A lone tryptophan stands out from a helix of the target, a CheY-like receiver domain-containing protein from Methanomicrobiales. Beside it, a hydrophobic strip runs toward a pocket of acidic residues. An 87-residue minibinder is modelled across this surface. All structures and binding effects here are computed, not measured.

Target sequence: MAPKKILLVEDDDIIAKVEDWRLKNLGYEVAGRAISGAETMELVVKTKPDLVLMDINIQGEVDGIETAKMIKKGFSIPVVYVTSHSDGPTLDRAKATQPDGFIVKPFEDNDLRVAIELALKKK

Starting binder: MSIREEMEKFIRTEAREYPNDPEMFAYNLLLFIYTKVKALRHYSKKEKKKEKKYLKKEMIKVAKKLLNKGIVSDEQFDAVLKVMKKH

The predicted pose of the binder on its target:
């Protein structure tokens, strides 16, 4: 089977490098890496990923939560948020978008695989 | 939980998950540090750089403690030193 393609949305170069490495070690293909909401939308169109792994905190005028809303309205691509103990209001905003999953940073390989696989089974 | 306690718990888990991949072990510890600093949204670039240096020193201390206890291997610790110096 062809590996599932994951679009990585992360604006920190080191975090992105390690997350890319982990995804590949788990058997996923990385479709690309975006650092902003605008770049995310461009790469979703270009690469047609099977899933978007979305950091809530990204560069630009639009954060990861707003970006996820645009993806879910315009495309049938699951979005899994990545979070590091965000404040209550931010977490509430993320939950309101009815995401396909959450991963809490720092995370273990099994947490990453389980969240992605559960999200991929939803349609 | 203190940062050292969080680091110890994380190192114990990662050392067990990557017994034969010291490089991945070390980069996951770097990921822990960078993730913690990124969450400090009100810190300036300068403050974040200072915090990264502090957390790297603390991580090395905890990793050394766990090396001495036999939980972290020599190869894993050497990789931590290389990765923390490089980045």
């Amino acid at each position: 089977m062809a590996p599932k393609k994951i679009l990585l949305v992360e604006d920190d170069d080191i975090i992105a490098k390690v997350e890319d490495w982990r995804l590949k070690n788990l058997g996923y293909e990385v479709a690309g890496r975006a650092i902003s909401g605008a770049e995310t939308m461009e790469l979703v169109v270009k690469t047609k990923p099977d899933l978007v792994l979305m950091d809530i905190n990204i560069q630009g005028e639009v954060d990861g939560i707003e970006t996820a809303k645009m993806i879910k309205k315009g495309f049938s691509i699951p979005v899994v948020y990545v979070t590091s103990h965000s404040d209550g209001p931010t977490l509430d905003r993320a939950k309101a978008t009815q995401p396909d999953g959450f991963i809490v940073k720092p995370f273990e390989d099994n947490d990453l695989r389980v969240a992605i696989e559960l999200a991929l089974k939803k349609k | 939980m203190s940062i050292r306690e969080e680091m110890e718990k994380f190192i114990r888990t990662e050392a067990r998950e990557y017994p034969n991949d010291p490089e991945m072990f070390a980069y996951n510890l770097l990921l822990f540090i960078y993730t913690k600093v990124k969450a400090l949204r009100h810190y300036s670039k300068k403050e974040k750089k200072k915090e990264k240096k502090y957390l790297k020193k603390e991580m090395i201390k905890v990793a050394k403690k766990l090396l001495n206890k036999g939980i972290v291997s020599d190869e894993q610790f050497d990789a931590v030193l290389k990765v923390m110096k490089k980045h």

The binder's second helix supplies most of the interface. Its E23, M24 and Y27 surround the tryptophan, target W21, while its L30, L31 and Y34 cover the strip of target I14, I15 and V18. Binder K38 reaches into the acidic pocket. Each mutant is made from, and compared with, the best design so far, called the incumbent.

The first mutant is M24V/Y34V. In the starting binder, M24 rests against target W21, and Y34 lies over target I14 and I15. The pair is predicted to weaken binding sharply, and no reliable complex emerges. Valine branches close to the backbone and is a poor helix former, so two of them may unsettle the second helix.

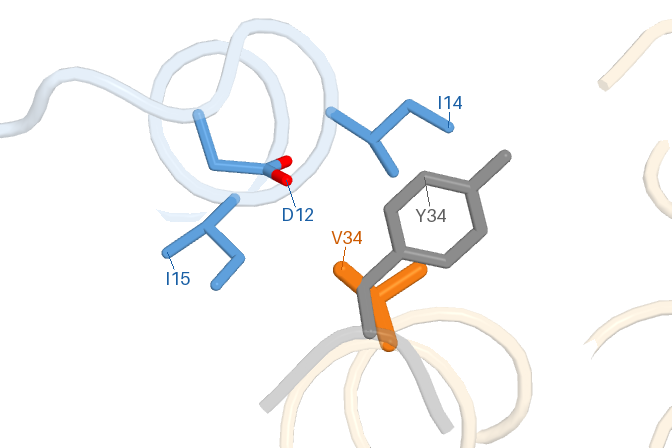
Y34V near target D12, I14 and I15, with the old side chain in gray, the new one in orange and target residues in blue. Each close-up shows one of several predicted models, with close polar atoms joined by dashes; the discussion ignores those that don't recur across predictions.

Y18R/K38L changes a loop tyrosine that hydrogen bonds to target D109, along with the lysine that forms salt bridges to target E10, D11 and D55. Affinity is expected to fall steeply. The binder's placement becomes uncertain, plausibly because leucine cannot offset the pocket's negative charge, though Y18R may contribute.

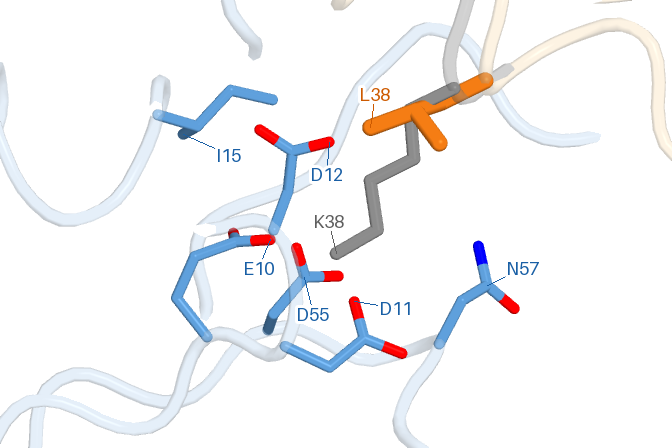
K38L among target E10, D11, D55 and N57.

Y34R/T35S alters neighbors on the second helix, where Y34 covers target I14 and I15 and T35 touches target K105. This mutant is predicted to weaken binding. R34 keeps the isoleucine contacts and adds a salt bridge to target D12, and S35 still meets K105, but binder K38 loses touch with target I15. The contacts do not clearly explain the decline; an added salt bridge is no guarantee of improvement.

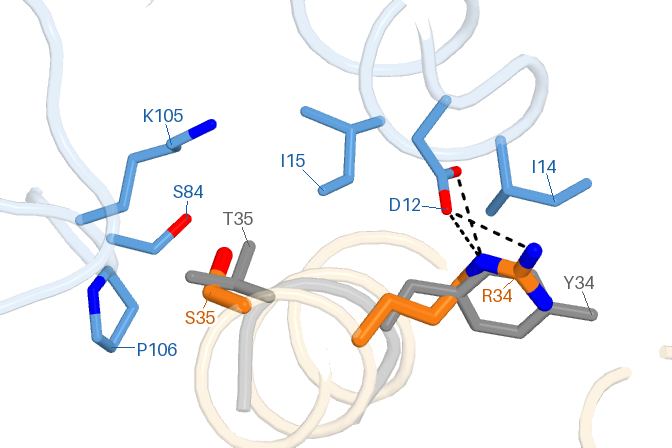
Y34R/T35S with target D12, I14, I15 and K105.

In M24L/N28Q, the swaps fall on the methionine against target W21 and on an asparagine, one helical turn along, that only grazes target V18 and R22. They are expected to reduce affinity. L24 still meets W21, and Q28 gains a hydrogen bond to R22, so the cause is not evident. Leucine may follow the tryptophan ring less closely than flexible methionine does.

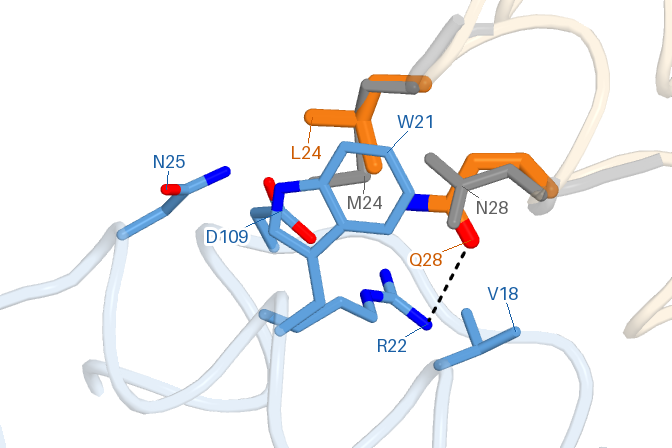
M24L/N28Q beside target V18, W21 and R22.

M24Q/Y27V replaces two residues that lean on target W21, with Y27 also reaching target V18. Predicted binding is much weaker, and there is no dependable pose to inspect. A polar amide and a short side chain probably make a poorer cover for the tryptophan's broad ring.

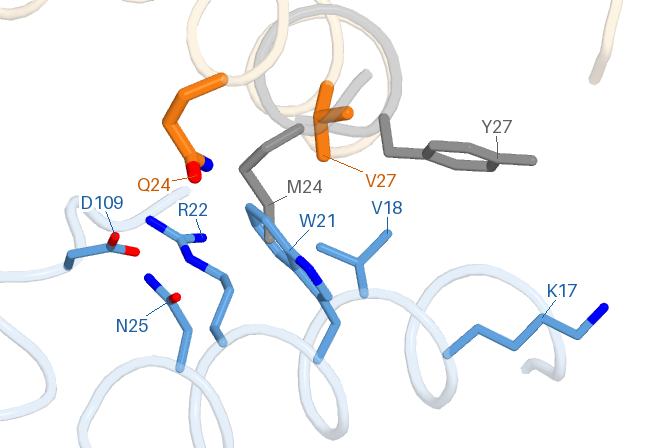
M24Q/Y27V around target V18 and W21.

N28Y/H87W puts large aromatics at binder N28, which skims target V18 and R22, and at the terminal H87, which touches target I14. The swaps are expected to reduce affinity greatly. The binder finds no convincing placement, so crowding at either position is only a guess.

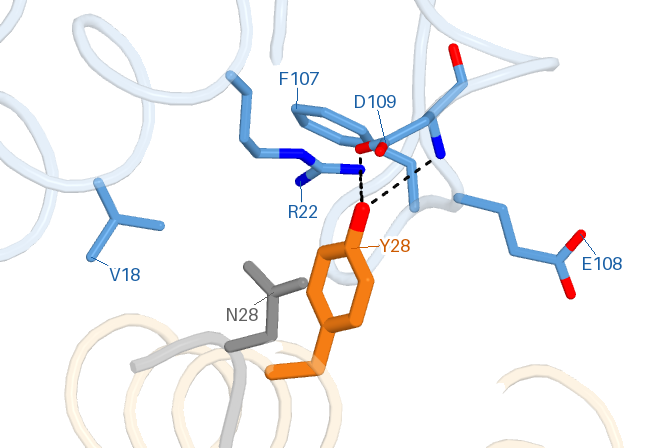
N28Y near target V18, R22 and D109.

Next comes F10T/K38R. F10, on the binder's first helix, lies against target P106, and K38 occupies the acidic pocket. A large loss of affinity is predicted, with no trustworthy complex. Arginine keeps the charge, but its wide, flat tip may not fit where lysine's compact amine does. Removing the F10 ring could also be responsible.

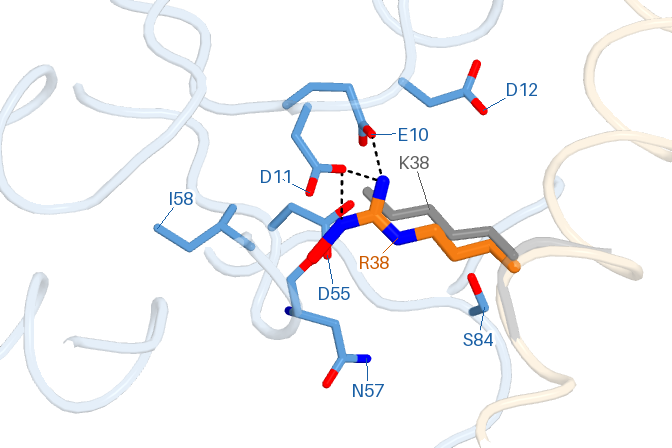
K38R with target E10, D11, D55 and N57.

M24V/A39L edits opposite ends of the second helix, where M24 meets target W21 and A39 brushes target S84. It is predicted to weaken binding severely, leaving the pose unresolved. Every replacement of M24 so far has come with a decline, which suggests that methionine suits W21, although each had a companion swap.

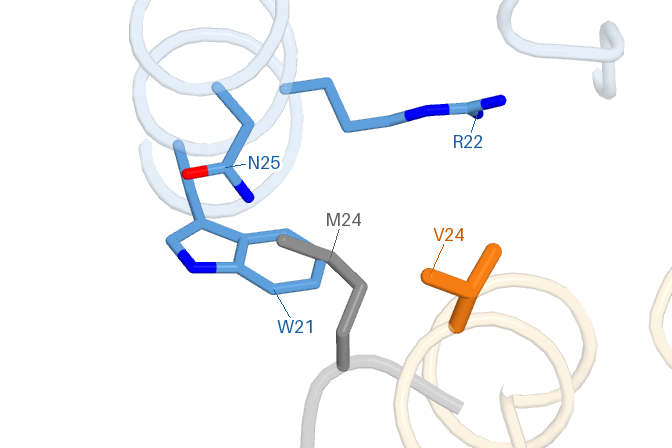
M24V beside target W21, R22 and N25.

N28W/H87Q returns to the asparagine at the edge of target V18 and R22 and the histidine on target I14. Expected affinity drops. W28 now presses on V18 and R22, and Q87 keeps the I14 contact, but binder E23 parts from target W21 and binder Y27 from V18. The bulky ring seems to gain its contacts at its neighbors' expense.

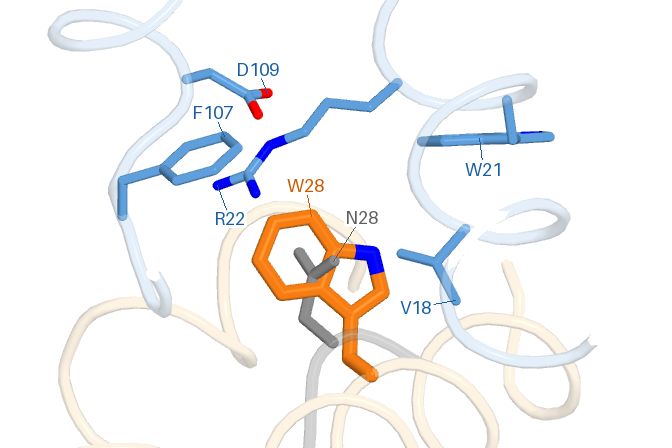
N28W with target V18, W21 and R22.

Y27W/N28W sets two tryptophans side by side, replacing the tyrosine on target V18 and W21 and the lightly engaged asparagine. Binding is predicted to be far weaker, and no credible arrangement is found. The stretch beside W21 may lack room for both rings.

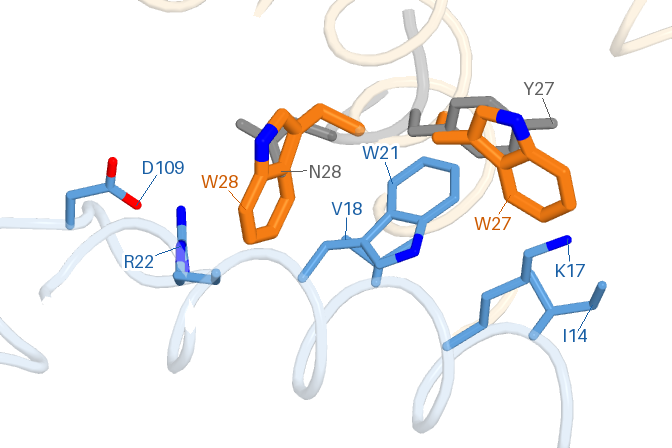
Y27W/N28W near target K17, V18, W21 and R22.

Y34Q/K38L exchanges the ring over target I14 and I15 for an amide, and the lysine in the acidic pocket for leucine. This is expected to reduce affinity drastically. As with the earlier mutants lacking K38, the binder cannot be placed reliably, which points to that lysine as an anchor without isolating its effect.

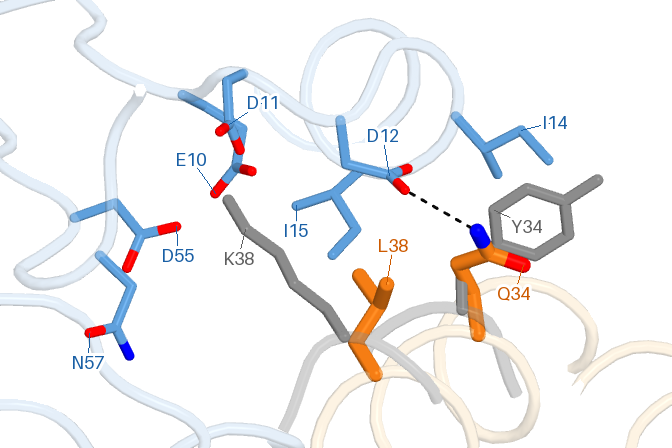
Y34Q/K38L with target E10, D11, I14, I15 and D55.

L31F/Y34A works on the middle of the second helix, where L31 touches target I15, V18 and R22, and Y34 covers target I14 and I15. The pair is predicted to strengthen binding greatly, and it becomes the incumbent. F31 keeps I15 and V18, gives up R22, and extends to target K105, P106 and F107. A34 still touches both isoleucines. Elsewhere, binder E14 forms a salt bridge with R22 and binder M24 settles against it, while binder Y27 leaves V18.

The phenyl ring likely fills a hydrophobic hollow between the target's helix and the loop carrying P106, and the small alanine may let the binder sit closer. Neither swap is tested alone, so the credit belongs to the pair.

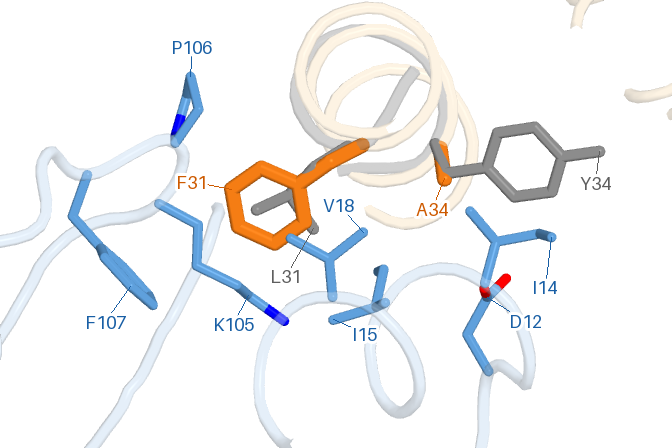
L31F/Y34A with target I14, I15, V18, K105, P106 and F107.

On that background, N28S/T35S shortens two side chains. In the incumbent, N28 hydrogen bonds to target R22 and T35 touches target K105. The swaps are expected to enhance affinity, and both are carried forward. S28 now scarcely reaches R22, while S35 keeps K105, adds target P106 and makes a backbone-mediated hydrogen bond with target S84. Binder R41 moves from target N57 to H85 and forms a salt bridge with target D87.

Smaller side chains may help the helix seat against the target's loops. T35S also appeared in the less favorable Y34R/T35S, so any benefit may depend on its neighbors or be outweighed by them.

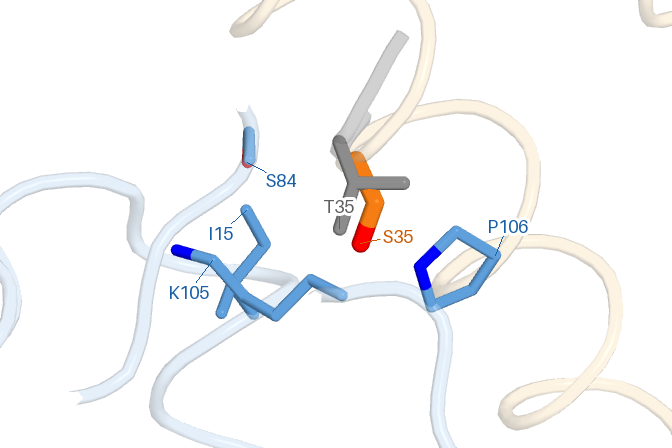
T35S near target S84, K105 and P106.

E23D/Y27Q revisits the tryptophan. Binder E23 lies against target W21, and Y27 now spans target K17 and W21. Predicted binding weakens markedly. D23 has no lasting contact, Q27 only skims target K17 and V18, and the distant binder R41 and H87 lose contacts too. Uncovering W21 may shift the whole binder.

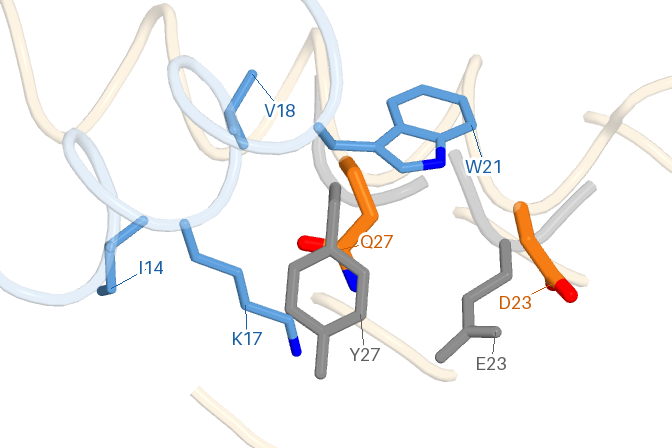
E23D/Y27Q beside target K17, V18 and W21.

D21N/F31R changes a binder loop aspartate at the fringe of target W21 and the phenylalanine lodged between target I15, V18 and the P106 loop. It is expected to reduce affinity substantially. N21 makes no steady contact. R31 forms a salt bridge with target E19, but lets go of P106 and F107 and lies near the positive target K105. Placing a charge in this largely hydrophobic hollow probably costs more than the bridge returns.

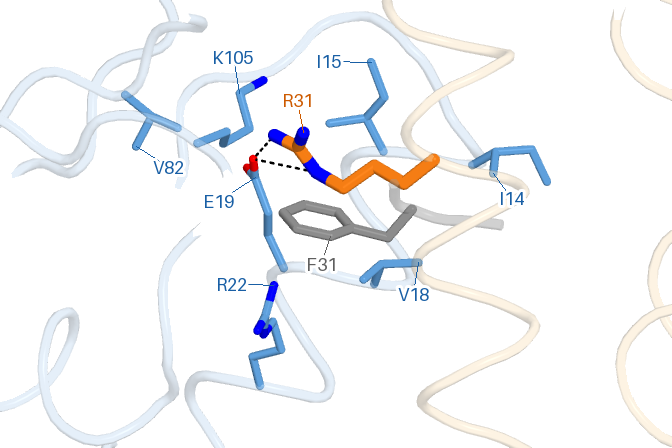
F31R among target I15, V18, E19 and K105.

E23D/Y27R again shortens the glutamate on target W21, this time with arginine replacing the tyrosine over target K17 and W21. Much weaker binding is predicted. Neither new residue holds W21, and R27 brings its positive charge close to K17. Repulsion may contribute, but the similar result with neutral glutamine suggests that lost packing is the shared problem.

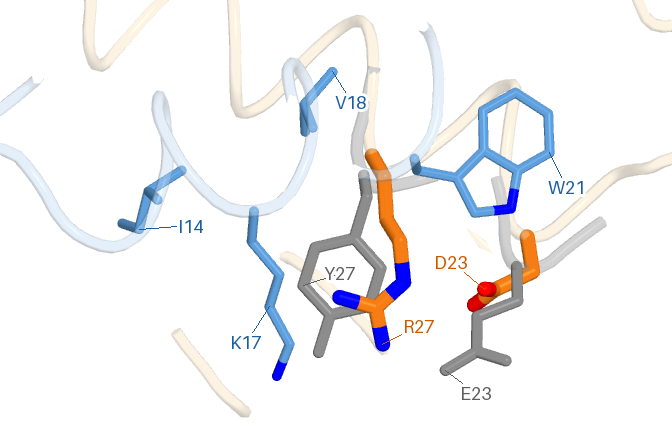
E23D/Y27R near target K17 and W21.

E14R/E23V replaces two binder glutamates. E14, on the first helix, pairs with target R22 while lying near the like-charged target E108, and E23 touches target W21. The mutant is expected to reduce affinity sharply. R14 bridges to E108 but now faces R22, exchanging one repulsion for another. V23 makes no stable contact, binder Y27 slips off W21, and binder T13 loses its hydrogen bond to E108. Both the charge reversal and the exposed tryptophan may matter.

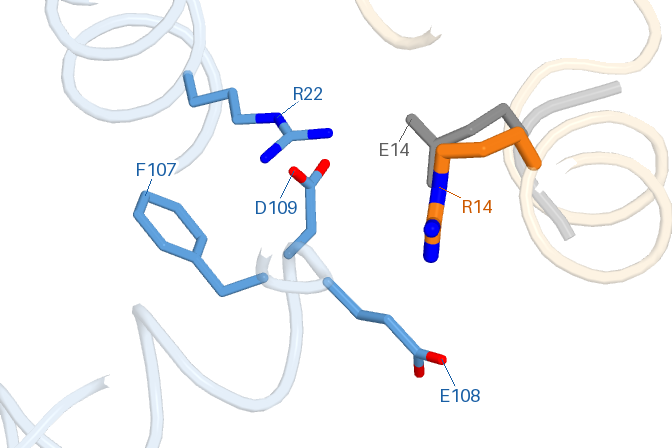
E14R with target R22, E108 and D109.

The best design overall is therefore L31F/Y34A plus N28S/T35S, which is predicted to bind far more strongly than the start and has a confidently modelled interface.

Final binder: MSIREEMEKFIRTEAREYPNDPEMFAYSLLFFIASKVKALRHYSKKEKKKEKKYLKKEMIKVAKKLLNKGIVSDEQFDAVLKVMKKH

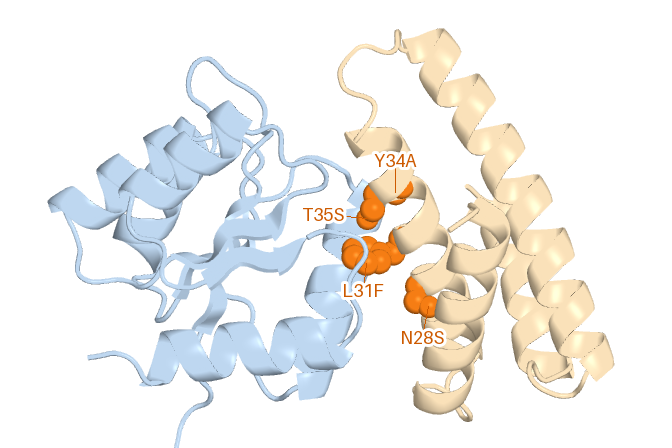
The final complex, with the target in pale blue, the binder in pale orange and the side chains that differ from the start as orange spheres.

Against this target, the predictions favor a helix that serves three regions at once. The acidic pocket of target E10, D11 and D55 calls for lysine at binder position 38. The hollow bounded by target I15, V18, P106 and F107 suits phenylalanine at binder position 31. Target W21 is best covered by the long side chains of binder E23 and M24 and the ring of Y27. Between these anchors, small residues fare best in the combinations tried: alanine at 34 and serine at 28 and 35. At the rim, binder E14 and R41 complement target R22 and D87.

The predictions argue against bulk at position 28, a charge at 31, replacing the lysine at 38 even with arginine, and trimming the side chains around the target's tryptophan. Because the swaps came in pairs, these preferences are inferences, but they consistently favor preserving close packing over giving it up for a new salt bridge.